# Mutating a helical minibinder against a bacterial VOC domain-containing protein

Target, a bacterial VOC domain-containing protein: MKLKYTILYVENVAETLAFYERAFGLTRGMLHPSGDYGELATGETTLSFSSRSLMRSLGKDPAAPDPARPTFEIAFETTDVDAAYARAVEAGATASQPPRREEWGQVTSYVKDPDGYLVEICSPVPAQP

Starting minibinder, 63 residues: QRLREGEEDEEMEEYLEFMTEFLRQRFGDDEDAEEFLRLVEEGDPDSPEDLFRIFFEFFFEHQ

Predicted complex (target, then binder):
């Protein structure tokens, strides 16, 4: 068993791909000619997006996320959280928590993507002494 | 235009090649791509929208 895909339901797949490329420096993997499905090139587990209209046509009943009541998050790890957070906000992410060093030594920060999904930008968890 | 019908066939063929190749790369063999092609032949889509519907129904059922 492998975690192969994480599929976020979004309003506009092409705009979401462009946002993640711009905000996080990610590389697009593909965009289906319909415009209703696309992938980022994120390694062994693919971060992908389906339009809510496509998923509705396939018999799902998707809702947009409630930004005030998140039910999951995705997290990107980087060595320079301050720079990555600033880049994401400049690209149009909604600021949620500016970079903060936690008690355990990790720097964390949070933004919302255009659909309201919670995205963490964090440093590596420090090795225990 | 008067070549419009030929252009639509070429466009549909290009889409079909894209989706077939994507399935081969995604699943690592030809079996899923061949099953998709059988569904396309059976469905006989005459528009990109109908072709895409066949693809997405197949793709999300075979995740």
């Amino acid at each position: 068993m492998k975690l192969k895909y994480t599929i976020l339901y979004v309003e506009n797949v092409a705009e979401t791909l462009a946002f993640y490329e711009r905000a996080f420096g990610l590389t697009r993997g593909m965009l289906h000619p319909s415009g209703d499905y696309g992938e980022l090139a994120t390694g062994e587990t693919t971060l992908s997006f389906s339009s809510r209209s496509l998923m509705r046509s396939l018999g799902k009943d998707p809702a947009a996320p409630d930004p005030a009541r998140p039910t999951f998050e995705i997290a990107f790890e980087t060595t320079d959280v301050d720079a990555a957070y600033a880049r994401a906000v400049e690209a149009g992410a909604t600021a949620s928590q500016p970079p903060r060093r936690e008690e355990w030594g990790q720097v964390t920060s949070y933004v919302k993507d255009p659909d309201g999904y919670l995205v963490e930008i964090c440093s590596p968890v420090p090795a225990q002494p | 235009q008067r070549l419009r019908e030929g252009e639509e066939d070429e466009e549909m063929e290009e889409y079909l090649e894209f989706m077939t190749e994507f399935l081969r790369q995604r699943f690592g063999d030809d079996e899923d791509a061949e099953e998709f092609l059988r569904l396309v032949e059976e469905g006989d889509p005459d528009s990109p929208e109908d072709l895409f519907r066949i693809f997405f129904e197949f793709f999300f059922e075979h995740q």

The target site comprised strand residues Tyr5, Ile7, Met30, Leu31, Tyr37 and Glu39, loop residues Lys4, His32, Pro33, Ser34 and Asp36, and a largely hydrophobic helical patch of Leu54, Met55, Ser57 and Leu58. The binder faced it with helix 1 (including positions 15 to 26) and helix 3 (including 52 to 60).

All structures and binding changes were computed by a prediction model, not measured. Each step mutated the working design, the best binder so far. Below, residues are the binder's unless assigned to the target.

## Step 1: Phe52Ala and Phe60Arg

Phe52 lay against target His32, Pro33 and Ser34, and Phe60 against target Tyr37, Met55 and Leu58. For alanine and arginine here, the model expected binding to fall sharply. It could not place the variant reliably, perhaps because helix 3 had lost hydrophobic support at two points.

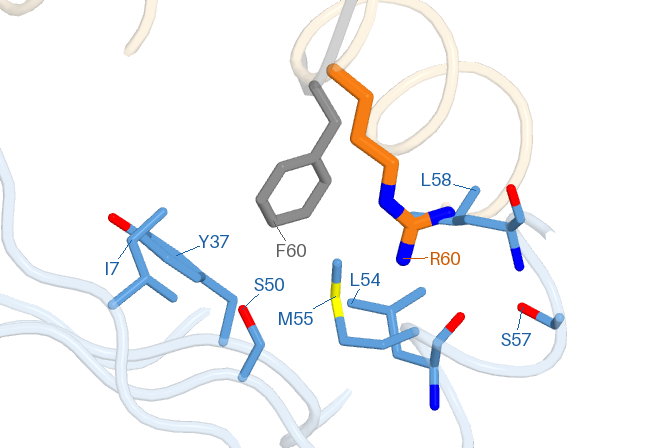
Phe60Arg overlaid on the earlier pose near target Tyr37, Met55 and Leu58, with the old side chain gray, the new orange and target residues blue. The close-ups each come from a single predicted structure, whose polar contacts are dashed; the description keeps to bonds found in a majority of the models.

## Step 2: Arg26Tyr and Glu57Ile

Arg26 formed a salt bridge with target Glu39 and a hydrogen bond to target Tyr5; Glu57 grazed target Leu58. These mutations were expected to weaken the complex greatly. No dependable pose emerged, but neutral tyrosine could not have kept the salt bridge.

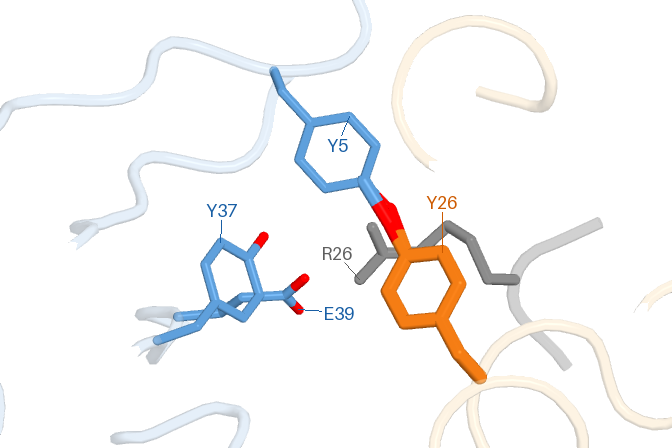
Arg26Tyr beside target Tyr5, Tyr37 and Glu39.

## Step 3: Arg26His and Phe52Tyr

Histidine replaced the partner of target Glu39, and the ring against target His32 gained a hydroxyl. Once mutated, the binder was predicted to grip far more loosely than the working design. Tyr52 kept its loop contacts and His26 hydrogen-bonded to target Lys4 and Tyr5, leaving the lost salt bridge as the likeliest cause.

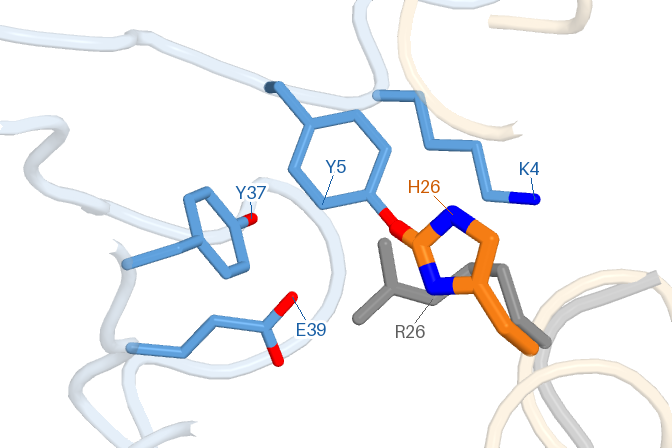
Arg26His beside target Lys4, Tyr5 and Glu39.

## Step 4: Tyr15Phe, Phe22Asn, Phe55Met and Phe60Gly

These four rings covered target residues including Pro33, Met30, His32 and Tyr37, respectively. Their replacement severely undermined the modelled interaction. The pose became uncertain, plausibly because three aromatic surfaces vanished together.

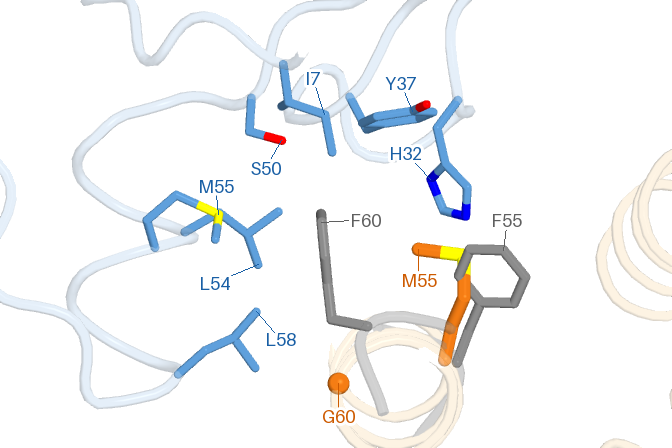
Phe60Gly and Phe55Met overlaid on the earlier pose near target His32, Tyr37 and Leu58.

## Step 5: Met19Arg and Phe55Ile

Met19 and Phe55 both touched target His32. Predicted binding went down steeply, with no trustworthy pose. Branched isoleucine may have lacked the ring's reach, and arginine may have suited the histidine poorly.

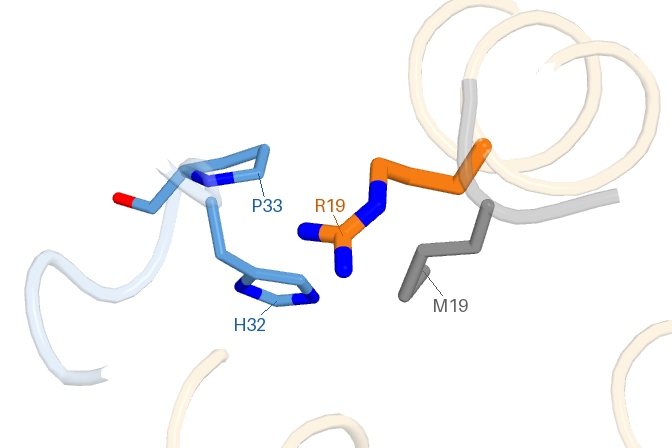
Met19Arg overlaid on the earlier pose near target His32 and Pro33.

## Step 6: Met19Glu and Phe55Trp

The same neighbors of target His32 became glutamate and tryptophan. This variant was predicted to bind more strongly than the working design, and both mutations were carried forward.

Glu19 hydrogen-bonded to target His32, while Trp55 spanned target Met30, His32 and Tyr37. The pose shifted, bringing Tyr15 onto target His32 and Ser34 and taking Phe22 off target Glu39. A hydrogen-bond acceptor and a broader ring probably suited the histidine, though their contributions could not be separated.

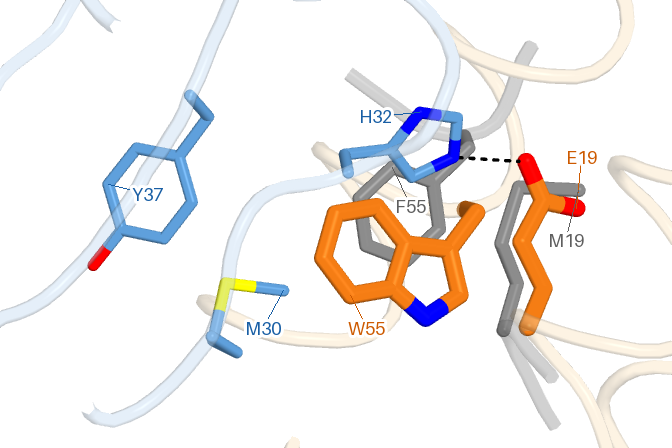
Phe55Trp and Met19Glu beside target Met30, His32 and Tyr37.

## Step 7: Tyr15Phe and Phe18Ile

Tyr15 lined the target's His32 to Ser34 loop, and Phe18 covered target Met30, His32 and Pro33. For this pair, the model expected binding to fall sharply. No reliable pose remained, suggesting that the hydroxyl at 15, the ring at 18 or both mattered.

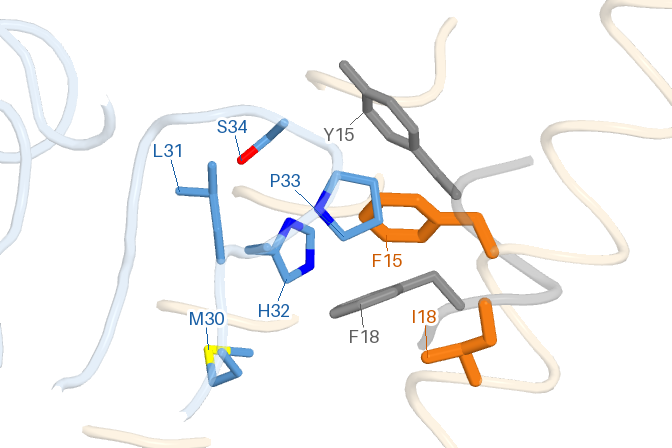
Tyr15Phe and Phe18Ile beside target Met30 to Ser34.

## Step 8: Phe18Gly, Phe22Leu, Arg53Asp and Phe60Val

Phe18 and Phe22 shared target Met30, Arg53 hydrogen-bonded to target Ser57, and Phe60 now met target Tyr5, Ile7 and Tyr37. The mutations were expected to weaken the complex greatly. Placement was uncertain; smaller side chains probably sacrificed packing, and glycine may have loosened helix 1.

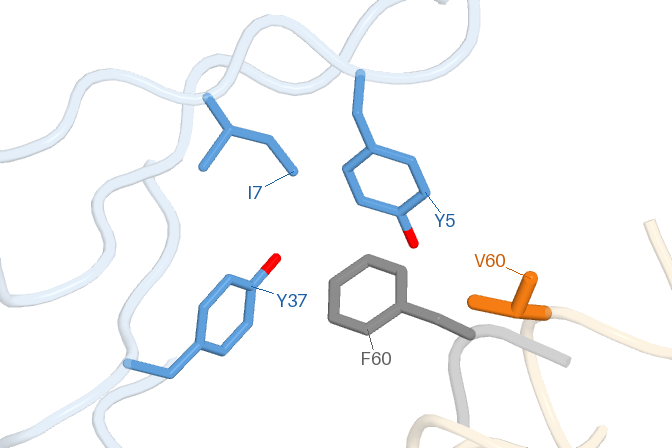
Phe60Val overlaid on the earlier pose near target Tyr5, Ile7 and Tyr37.

## Step 9: Phe18Gln and Arg53Lys

Glutamine replaced the ring over target Met30 and Pro33, and lysine the partner of target Ser57. So altered, the binder was predicted to grip far more loosely. It found no convincing pose, possibly because a polar amide matched those nonpolar side chains badly.

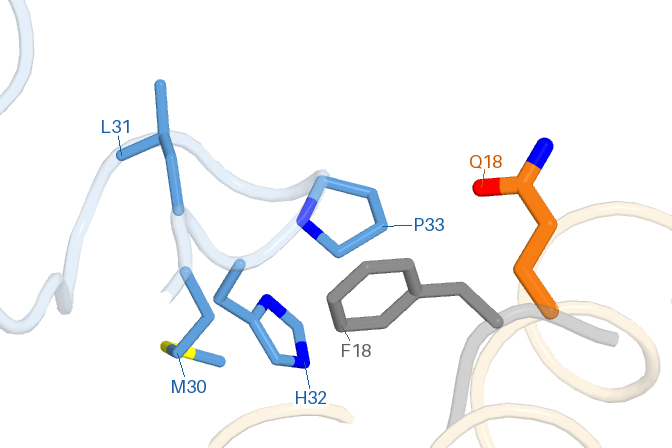
Phe18Gln beside target Met30, His32 and Pro33.

## Step 10: Tyr15Arg and Phe56Tyr

Tyr15 rested on the target's His32 loop, and Phe56 among target Tyr37, Leu54 and Leu58. With these mutations, the computed interaction was badly undermined. Arg15 lost target His32, whereas Tyr56 kept its packing and hydrogen-bonded to target Ser50. That bond apparently could not repay the lost ring or the cost of burying a hydroxyl.

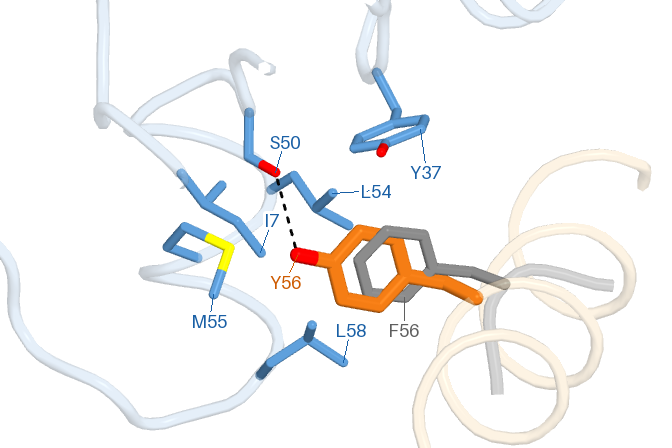
Phe56Tyr beside target Tyr37, Ser50, Leu54 and Leu58.

## Step 11: Phe18Val, Glu19Pro, Arg26Phe and Phe59Leu

Phe18 and Glu19 held target His32, Arg26 paired with target Glu39, and Phe59 touched target Tyr5. Predicted binding went far down, leaving no credible pose. Proline likely disturbed helix 1, compounding the loss of two polar links.

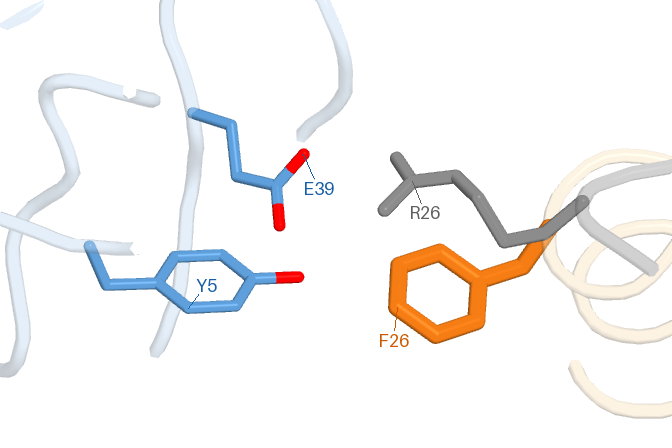
Arg26Phe overlaid on the earlier pose near target Tyr5 and Glu39.

## Step 12: Phe59Tyr and Phe60Met

Both rings touched target Tyr5, and Phe60 also reached target Ile7 and Tyr37. The variant was predicted to bind more strongly than the working design, and both mutations were kept.

Tyr59 lay against target Tyr37 and hydrogen-bonded to target Glu39, while flexible Met60 retained target Tyr5 and Tyr37. Pairing a hydroxyl with the carboxylate may have outweighed Arg26's lost hydrogen bond to target Tyr5.

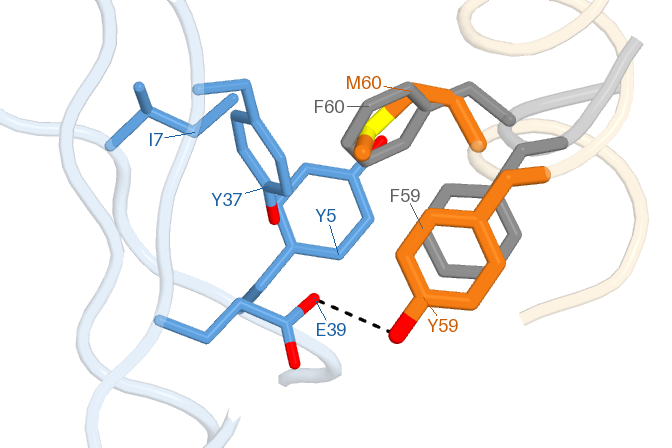
Phe60Met and Phe59Tyr beside target Tyr5, Tyr37 and Glu39.

## Step 13: Glu17Ala, Gln25Arg, Phe52Val and Arg53Ala

Glu17 and Gln25 made no lasting contact; Phe52 stretched from the target's His32 loop to its Leu54, and Arg53 leaned on target Leu58. For this set, the model expected binding to fall sharply.

Val52 kept only target His32 and Ser34, Ala53 scarcely reached the target helix, and Arg26 lost its salt bridge. Shrinking two neighbors together may have unseated the binder.

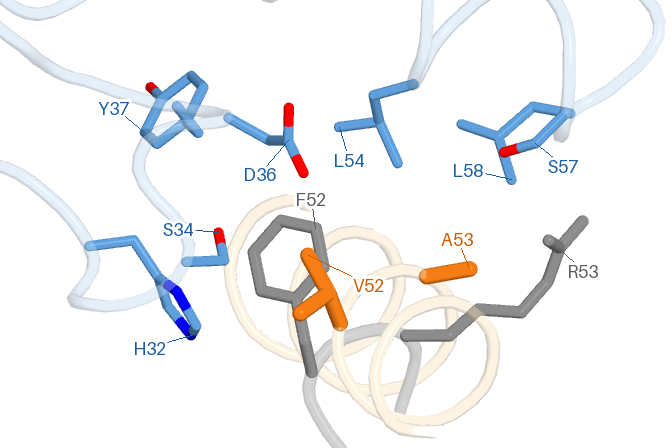
Phe52Val and Arg53Ala beside target His32, Ser34, Leu54 and Leu58.

## Step 14: Thr20Ala, Asp32Lys, Phe52Val and Tyr59Phe

Thr20 and Asp32, the latter in helix 2, lacked stable contacts; Phe52 bridged the target's loop and helix, and Tyr59 bonded to target Glu39. The mutations were expected to leave the complex about as strong, and were not kept.

Val52 touched only target Leu54 and Phe59 lacked the hydrogen bond, but new packing of Arg53, Phe56 and Glu57 against the target helix possibly compensated.

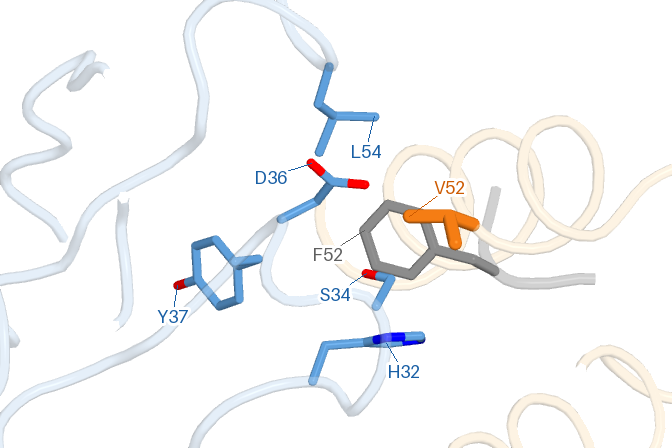
Phe52Val beside target His32, Tyr37 and Leu54.

## Step 15: Phe18Ile and Gln63Met

Phe18 covered target Met30, His32 and Pro33; terminal Gln63 touched target Tyr5 and made a backbone hydrogen bond to target Lys4. Once mutated, the binder was predicted to grip more loosely. Ile18 kept only target Pro33 and Met63 only target Tyr5, again suggesting that isoleucine could not stand in for the ring.

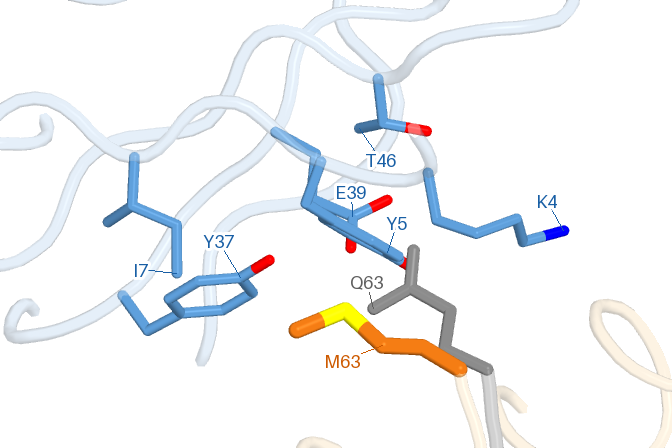
Gln63Met beside target Lys4 and Tyr5.

## Step 16: Trp55Phe and Met60Arg

Trp55 spanned target Met30, His32 and Tyr37, and Met60 touched target Tyr5 and Tyr37. Replacing them undermined the modelled interaction. Phe55 fell short of target Tyr37 and Arg60 found no steady partner, so reduced packing around that tyrosine was a likely cause.

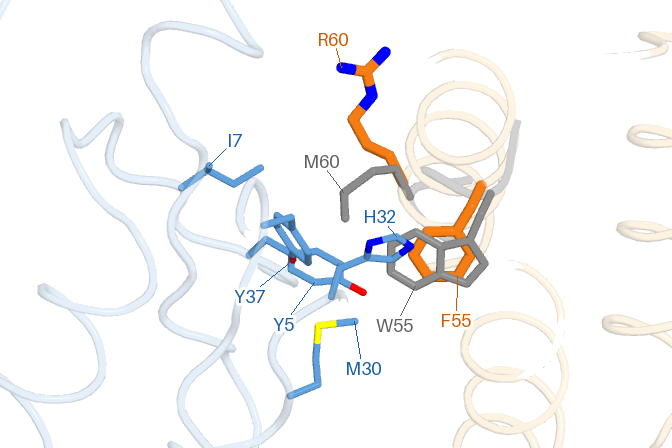
Trp55Phe and Met60Arg beside target Tyr5, Met30, His32 and Tyr37.

## Step 17: Glu14Arg, Asp32Lys, Phe52Val and Glu57Leu

Glu14, in helix 1, touched target Pro33, and Phe52 bridged the target's loop and helix; Asp32 and Glu57 had no stable partners. Predicted binding went up, and all four mutations were kept.

Arg14 only brushed target Pro33, Lys32 made no lasting contact, and Val52 retained target His32. Leu57, Arg53 and Phe56 gained packing on target Leu58, Ser57 and Met55, respectively. Leucine plausibly suited this hydrophobic patch better than glutamate, although no variant isolated it.

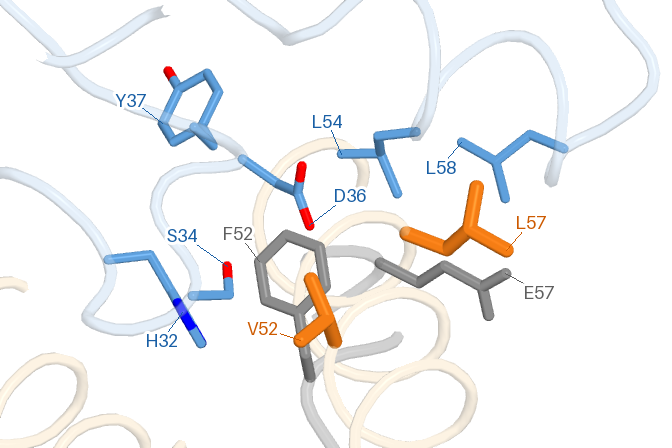
Phe52Val and Glu57Leu beside target His32, Leu54 and Leu58.

## The resulting design

The best design came from step 17 and was predicted to bind far better than the start, in a confidently modelled pose. It carried Glu14Arg, Met19Glu, Asp32Lys, Phe52Val, Phe55Trp, Glu57Leu, Phe59Tyr and Phe60Met.

Its sequence: QRLREGEEDEEMERYLEFETEFLRQRFGDDEKAEEFLRLVEEGDPDSPEDLVRIWFLFYMEHQ

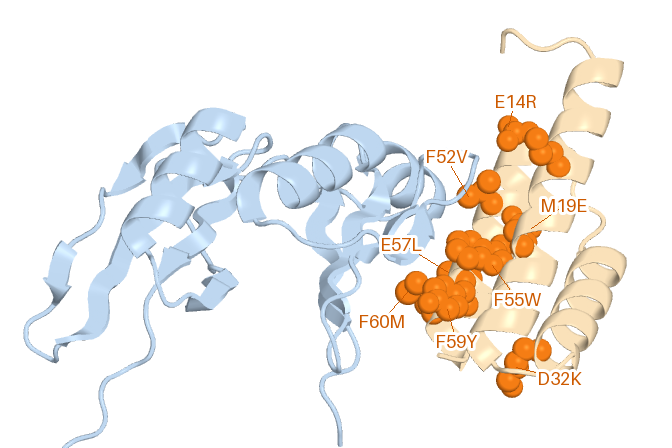
The final complex, with the target pale blue, the binder pale orange and mutated side chains as orange spheres.

## What this target wants

Around target Met30, His32 and Pro33, the predictions favored aromatic cover from Tyr15, Phe18, Phe22 and Trp55, plus a hydrogen-bond acceptor, Glu19. At target Glu39 they favored a positive charge, Arg26, and a hydroxyl donor, Tyr59. Nonpolar Met60 suited target Tyr5 and Tyr37, while Phe56 and Leu57 suited the target helix, where Arg53 hydrogen-bonded to target Ser57. Position 52 tolerated valine in the variants that retained Arg53.

The predictions disfavored variants that replaced Tyr15, Phe18, Arg26 or Arg53, shrank position 55, put arginine or a small residue at 60, or introduced glycine or proline into the contacting helices. Because mutations always came in groups, each single-position preference remains an inference.